The surface that the binder covers is formed by a helix and neighbouring strands of a ribosomal-protein-alanine N-acetyltransferase from Bacillales. It mixes charged and polar side chains with aromatic and aliphatic ones, and an 81-residue minibinder meets it with its third and fourth helices. Every structure and every effect on binding described here comes from computation, not experiment.

Target sequence: MIIREISVSDAEAFLRLSRGLDKETQYMLYEPGERSTTLEEQRARIEKIHNKGFSTIFVAEDEEQLVGYAGIFGSALKRVRHRASIVIGILPPFQGRGLGTKLLGVTHQWAKEKGIHRLELTVMEHNRHAMYLYNKMGYRVEGMRKSAIVLEDRTIDEFYMGKILKADKEK

Starting binder sequence: GLSEGVEEVVKEAREKGLDDLADFAEKFFEEQKKKGKLNKSVDEQIDLVTKEANKQKEKKPDVDVADIVNIGFSLLNAVLN

Co-folded model of the target and the binder:
Amino acid sequence: MIIREISVSDAEAFLRLSRGLDKETQYMLYEPGERSTTLEEQRARIEKIHNKGFSTIFVAEDEEQLVGYAGIFGSALKRVRHRASIVIGILPPFQGRGLGTKLLGVTHQWAKEKGIHRLELTVMEHNRHAMYLYNKMGYRVEGMRKSAIVLEDRTIDEFYMGKILKADKEK
Amino acid sequence: GLSEGVEEVVKEAREKGLDDLADFAEKFFEEQKKKGKLNKSVDEQIDLVTKEANKQKEKKPDVDVADIVNIGFSLLNAVLN
């Protein structure tokens, strides 16, 4: 198992991973078949992330297959460049093996190196394992987004979770 | 007695007016101490704590749901990690 930053050459494998997550879990936003991203669009997105410098994606590779990722997406705007949003996805056969902890660990280290003080995410209310992982990694629930997702024939609430990284001036 | 992690969870729950959740936390810790007699997976334990948190959400609609959920997962981490 190798964890590393995404490169443009990963575009096809990352698109396959994304489609696998769409099909194999209910905890991502896309339904199976809904993702229409072309390979060239995926390449362009990775290039844009690298060129901006305030966002990145870490991928987990097992036997030359991408099996999970963590994305961290920041902003250049002065009032909010101290914070970034997190997205994580792991294929179900690879869950429960400590991969989420490893992906978040490298992501948090990258955030510290970029001067990011706050990380935040949303998580569907029924995604109990993700919530356990986030709490273990120092995230706390800060609020609830009601009726955030339509899943099949019902609505699902989401929790807003946040983590403060080493806030020097709060002493 | 209780571990320091579980003591902090119990204290927070009582400070927030969640006495039933505090009592649940103490009982959950005692069951964990008897692990050799209880063959429950991590998944089953997450479900137990989450189910109790959902009960408290219904019983205590005036308490911030974020507090209830945070206390529940803090209990899981104090006991399991």

The target's helical part presents R128, H129, M131, Y132, N135 and K136, its strands present R140, V141, E142, M144 and F159, and E125 lies in a loop. At the start, the binder's helix 3 faces target R128, H129 and Y132, while its helix 4 reaches from Y132 across to the strands. All mutations are in the binder. Each variant is built on, and compared with, the running best, which is initially the starting design.

With D43->S, predicted binding to the target stays level. In helix 3, D43 hydrogen-bonds to target H129 and rests against it. Serine gives up that packing but keeps the hydrogen bond, which suggests that a small hydroxyl can serve here as well as a carboxylate. The starting design remains the running best.

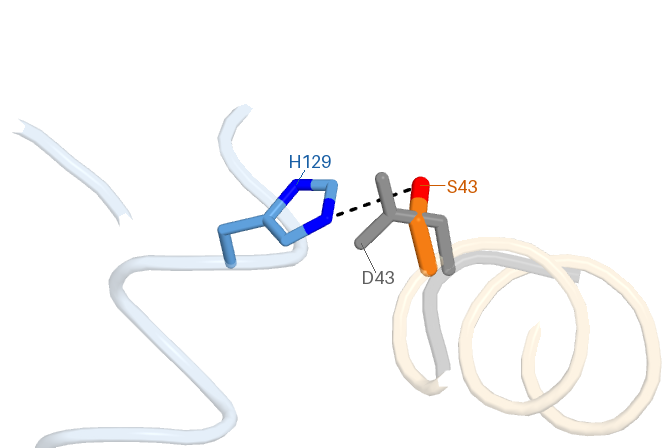
D43->S beside target H129, with the old side chain in gray, the new one in orange and target residues in blue. Here and below, any dashes link polar atoms that lie close in one sampled model; the description keeps to bonds found in a majority of the models.

Following F73->S and N81->Y, the binder is expected to hold the target less tightly. F73, in helix 4, lies against target M131, Y132 and N135, and N81, in the loop beyond, hydrogen-bonds to Y132. The variant cannot be placed reliably on the target, so its new contacts are unknown. Removing a large nonpolar ring is a plausible cause, but the tyrosine may share the blame. Neither mutation is kept.

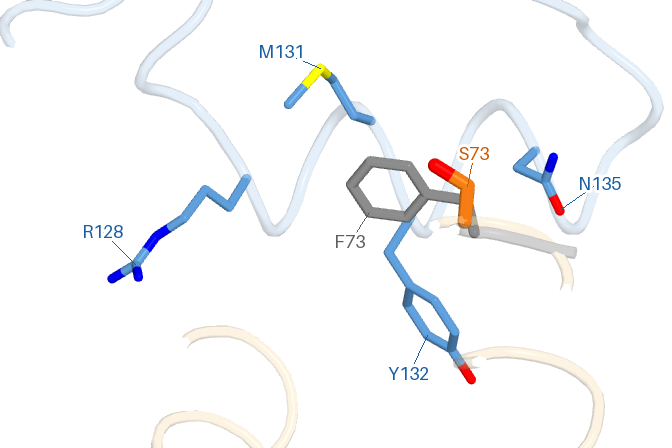
F73->S with target R128, M131, Y132 and N135.

When F73->E is modelled alone, the complex is destabilized, and again no dependable binding arrangement emerges. This time the loss belongs to position 73. Glutamate puts a charge that prefers water where a phenyl ring lay against target methionine and tyrosine, which probably costs both nonpolar contact and hydration. F73 stays.

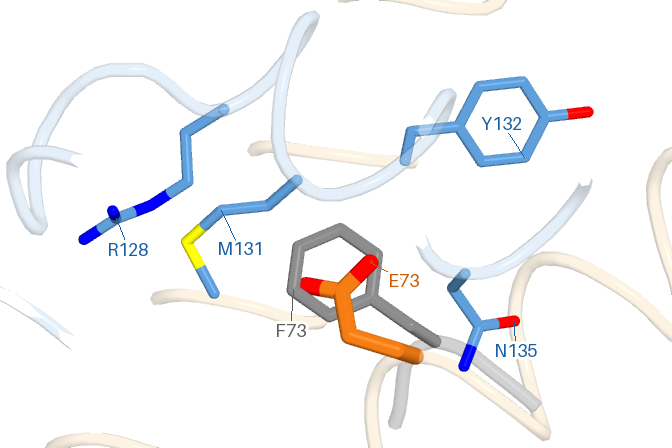
F73->E among target R128, M131, Y132 and N135.

The E12->K variant's predicted grip is about the same as before. Position 12 lies in helix 1, and neither side chain makes lasting contact with the target, which fits the indifference to a charge reversal. Elsewhere, the hydrogen bond from binder S74 to target R140 disappears at no evident cost. The mutation is set aside.

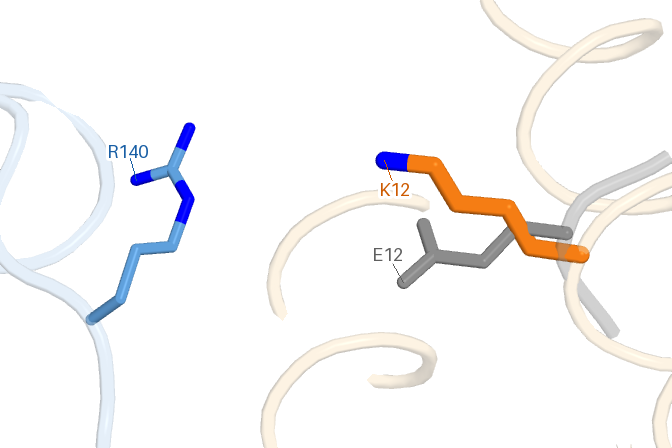
E12->K, shown with target R140.

For A53->I, the computed verdict is beneficial. Neither alanine nor isoleucine at this helix 3 position touches the target consistently, but other binder residues gain contacts: K57 forms a salt bridge with target E125, and N81 settles against target K136. The larger side chain may adjust how the binder's helices sit, although the contacts do not establish a mechanism. This variant becomes the running best.

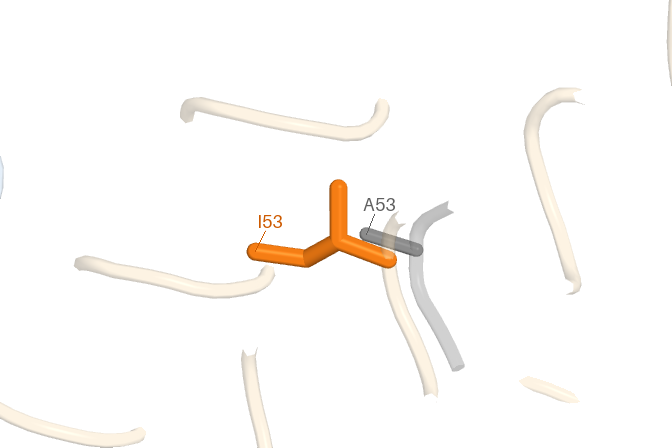
A53->I, with no target residue near enough to be drawn.

The variant carrying N54->D and S74->N behaves as an improved binder in the model. In helix 4, S74 hydrogen-bonds to target R140, whereas N74 bonds to both R140 and N135. An amide reaches farther than a hydroxyl and can donate and accept through separate atoms, which suits this polar patch. Position 54, in helix 3, has no stable target contact before or after. The credit cannot be divided, and both mutations are carried forward.

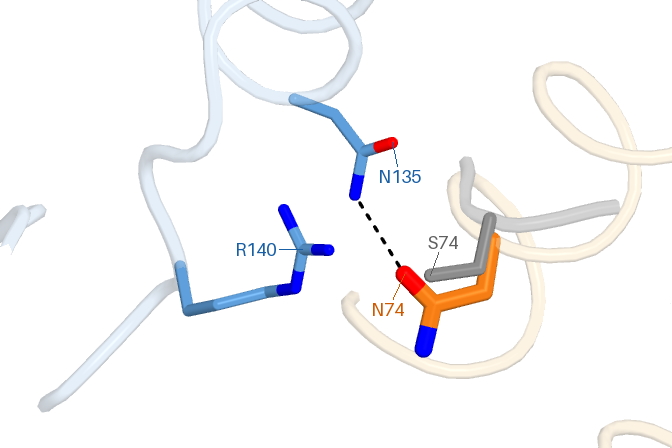
S74->N with target N135 and R140.

Given S41->D, computed binding stays level. This residue sits in the loop before helix 3 and makes no persistent target contact as either serine or aspartate. The added charge apparently finds no partner, and the running best is unchanged.

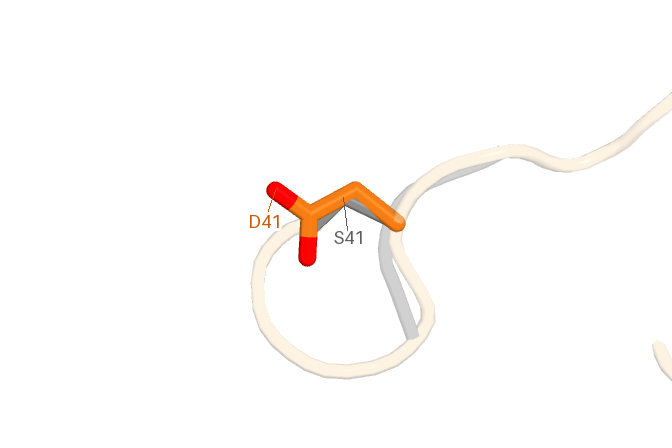
S41->D, with no target residue within drawing range.

After N70->F and F73->Y, the binder is predicted to bind far less tightly. N70, in helix 4, lies against target R140 and V141 and hydrogen-bonds to the V141 backbone, a bond that a phenylalanine side chain cannot make. Tyrosine at 73 keeps the ring but adds a hydroxyl that needs room and a partner. With no trustworthy model of the complex, either change could be responsible, and both are discarded.

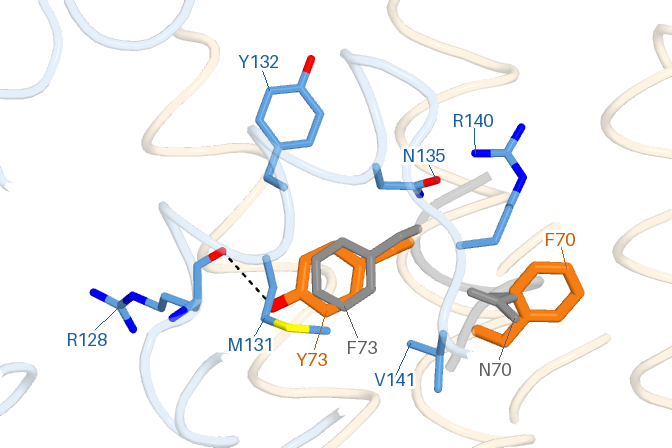
N70->F and F73->Y with target R128, M131, Y132, N135, R140 and V141.

Modelling K57->I with N77->Y destabilizes the complex. Isoleucine in helix 3 cannot maintain the salt bridge from K57 to target E125, and it makes no regular contact in exchange. In helix 4, N77 only grazes target Y132, N135 and K136, while Y77 packs against K136. However, binder N81 loses its own contact with K136, and binder N74 loses its bond to target R140. The new packing seems insufficient to repay these losses, and the pair is not retained.

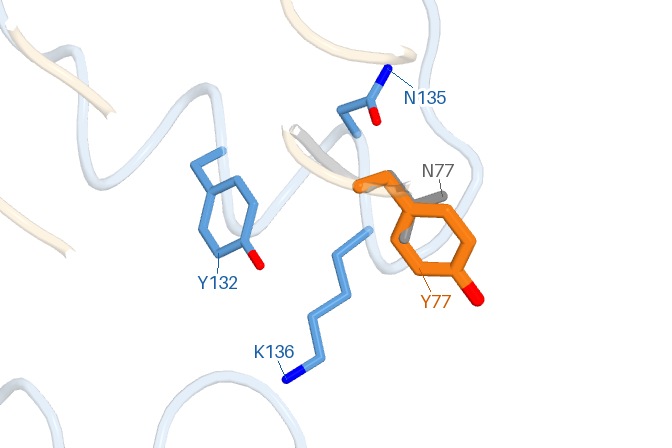
N77->Y near target Y132, N135 and K136.

The L80->A variant's modelled grip is no tighter or looser than that of the running best. L80, near the end of helix 4, rests on target Y132, which alanine hardly reaches. Binder N81 also loses its contacts with target Y132 and K136, and binder D43 its packing against target H129. That all this costs so little suggests that these contacts are peripheral. With no gain, L80 stays.

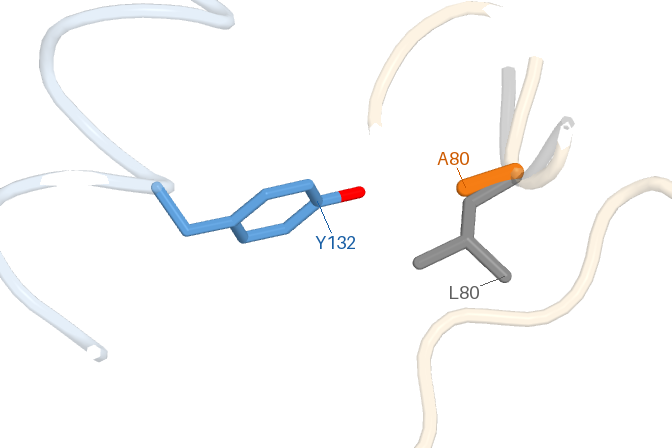
L80->A beside target Y132.

For A66->N together with L80->F, the predicted verdict is detrimental. A66, in helix 4, sits against target V141. Asparagine keeps that contact, extends to target E142 and hydrogen-bonds to its backbone, while F80 only brushes target Y132 despite its size. Since alanine at 80 loses similar packing harmlessly, that loss alone is a poor explanation. An awkward phenyl ring or a partly buried amide might be at fault, but the contacts do not settle it. Both mutations are dropped.

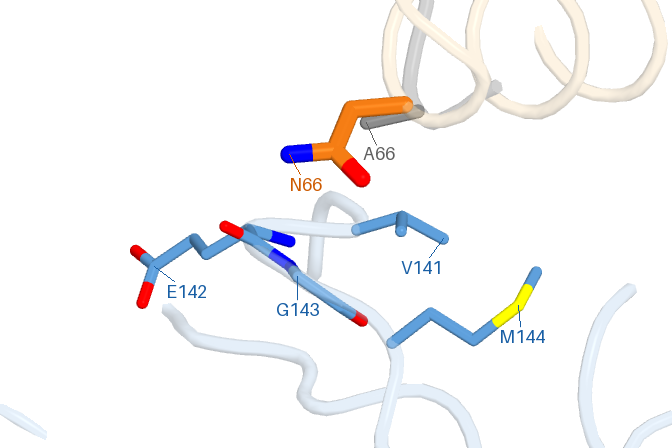
A66->N with target V141, E142, G143 and M144.

The variant combining D43->S and T50->S is computed to be an improved binder. Both positions lie in helix 3. S43 keeps the hydrogen bond and packing with target H129. T50 hydrogen-bonds to and lies against target R128; S50 still lies against it, but the hydrogen bond now involves backbone. Binder F73 also gains contact with R128, so removing the threonine methyl may let the arginine settle closer to the ring. The earlier neutrality of D43->S points toward position 50, but that was in a different background, and T50->S is not tested alone. The pair enters the running best.

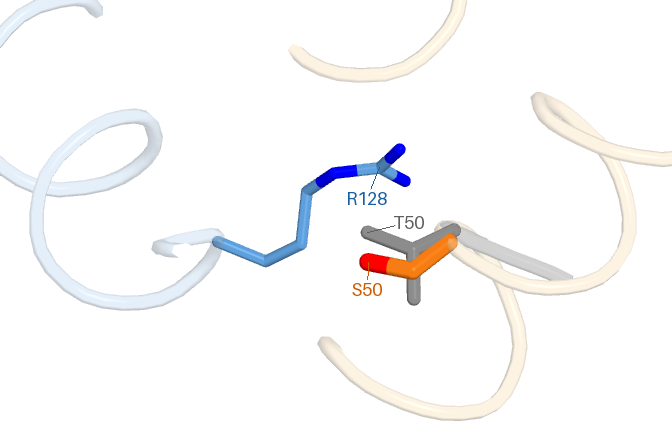
T50->S beside target R128.

With L76->M and L80->I, predicted binding drops. Both leucines of helix 4 lie against target Y132. Methionine preserves that contact at 76, whereas isoleucine at 80 scarcely makes it. Given the tolerance of alanine at 80, the cost may instead come from a more flexible side chain at 76 or from branching close to the helical backbone at 80. The two are not separated, and the leucines stay.

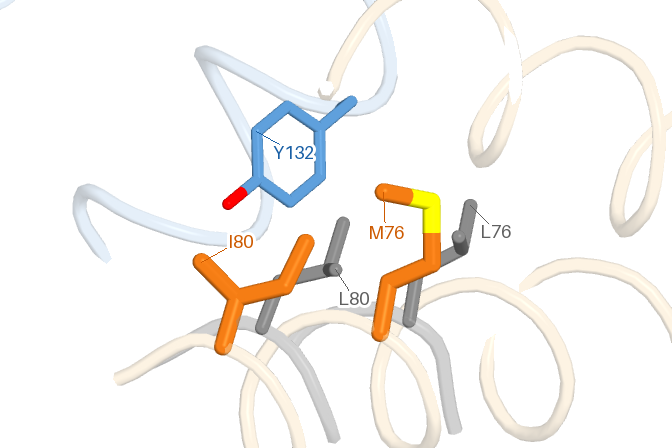
L76->M and L80->I around target Y132.

Following I46->Y and L76->Q, the binder is expected to bind much less tightly. I46, in helix 3, fits against target R128, H129 and Y132, and L76 meets Y132 from helix 4. No convincing bound arrangement is found for the variant. A bulky ring at 46 could crowd the site, and an amide at 76 could spoil the nonpolar surroundings of Y132, but both reasons are inferences. Neither mutation is adopted.

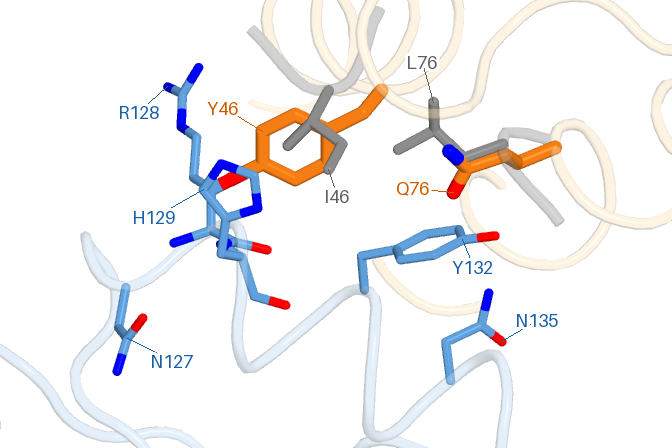
I46->Y and L76->Q with target N127, R128, H129, Y132 and N135.

When V69->M is modelled, the complex is stabilized. From helix 4, valine touches target V141 and F159. Methionine keeps those contacts and also reaches target M131 and R128. Its long, flexible, nonpolar side chain appears to fill space between the target's strands and helix that valine leaves open. This variant becomes the running best.

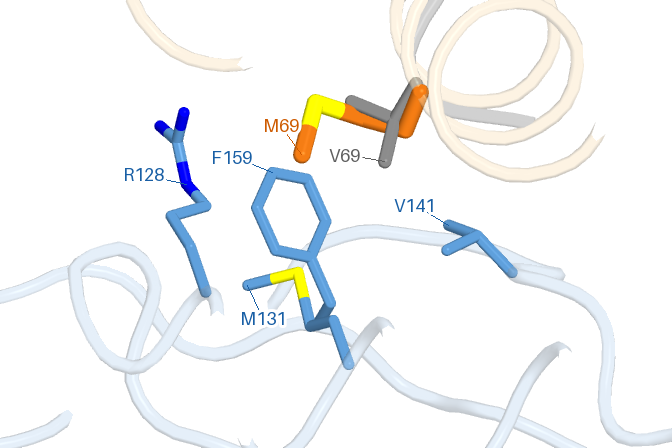
V69->M among target R128, M131, V141 and F159.

The L76->H variant's predicted grip is far looser than before. Histidine still lies against target Y132, but the surrounding contacts shift. Binder V49 now touches Y132, binder S50 abandons target R128 to hydrogen-bond with Y132, and binder I46 also loses R128. The polar, rigid ring seems to disturb how Y132 sits between the binder's helices, and the new hydrogen bonding does not compensate. L76 is kept.

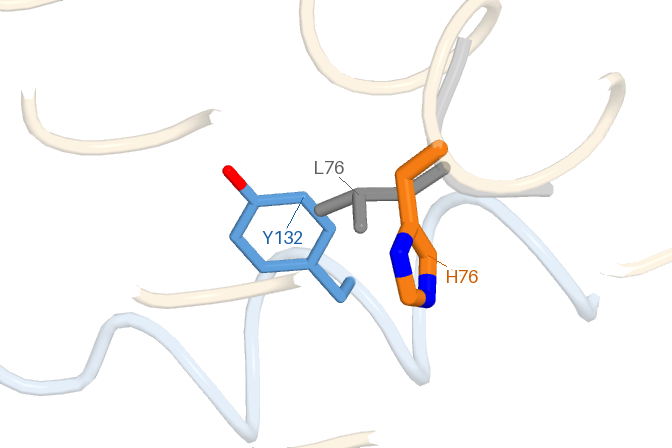
L76->H beside target Y132.

For M69->N, the computed verdict is strongly detrimental. Methionine spans target R128, M131, V141 and F159, whereas the asparagine variant yields no reliable complex from which to read contacts. A short polar amide would probably leave space unfilled and lack hydrogen-bond partners in this largely nonpolar site, a reading consistent with methionine also outperforming valine. M69 is kept.

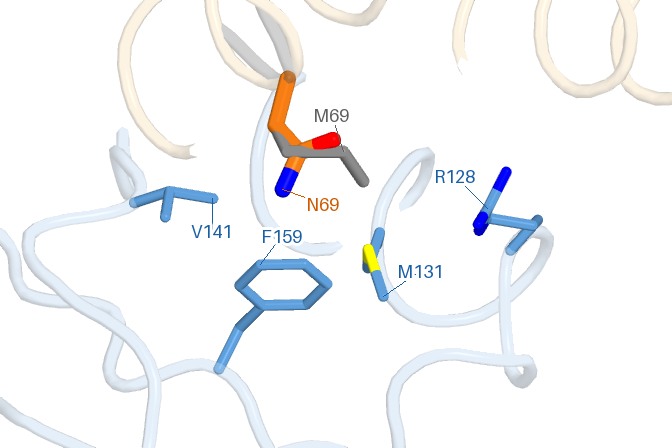
M69->N laid onto the earlier design's pose, with target R128, M131, V141 and F159.

The best design overall carries D43->S, T50->S, A53->I, N54->D, V69->M and S74->N. It is predicted to bind far better than the starting design, and its interface is modelled with confidence.

Final binder sequence: GLSEGVEEVVKEAREKGLDDLADFAEKFFEEQKKKGKLNKSVSEQIDLVSKEIDKQKEKKPDVDVADIMNIGFNLLNAVLN

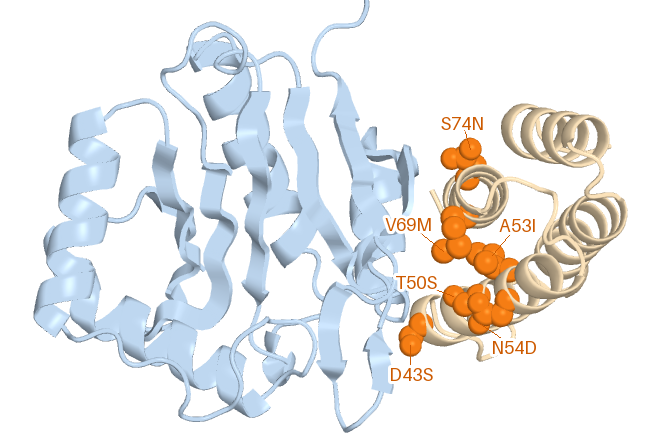
The whole final complex, with the target in pale blue, the binder in pale orange and side chains that differ from the start as orange spheres.

Against this target, the predictions favor a well-fitted nonpolar core. The clearest evidence is for a long hydrophobic side chain at binder position 69, reaching from target V141 and F159 to M131 and R128, for phenylalanine at 73 against target R128, M131, Y132 and N135, and for leucine at 76 against target Y132. Binder I46 and N70, the latter bonded to the target's V141 backbone, also look worth preserving, though each is changed only alongside another residue. Isoleucine at 53 is favored without direct contact.

Around that core, the models favor compact polar residues and complementary charges: binder S43 at target H129, S50 at R128, N74 at N135, and K57 paired with E125. In the final model, binder D54 also forms a salt bridge with target R128, although the like charge of K57 lies nearby. Most of this support comes from paired mutations, so individual contributions are uncertain. Position 80 tolerates alanine, and the charge changes at 12 and 41 make little difference. What the predictions advise against is polar or charged replacements at 69, 73 and 76, and, less certainly, aromatic bulk at 46 and 70.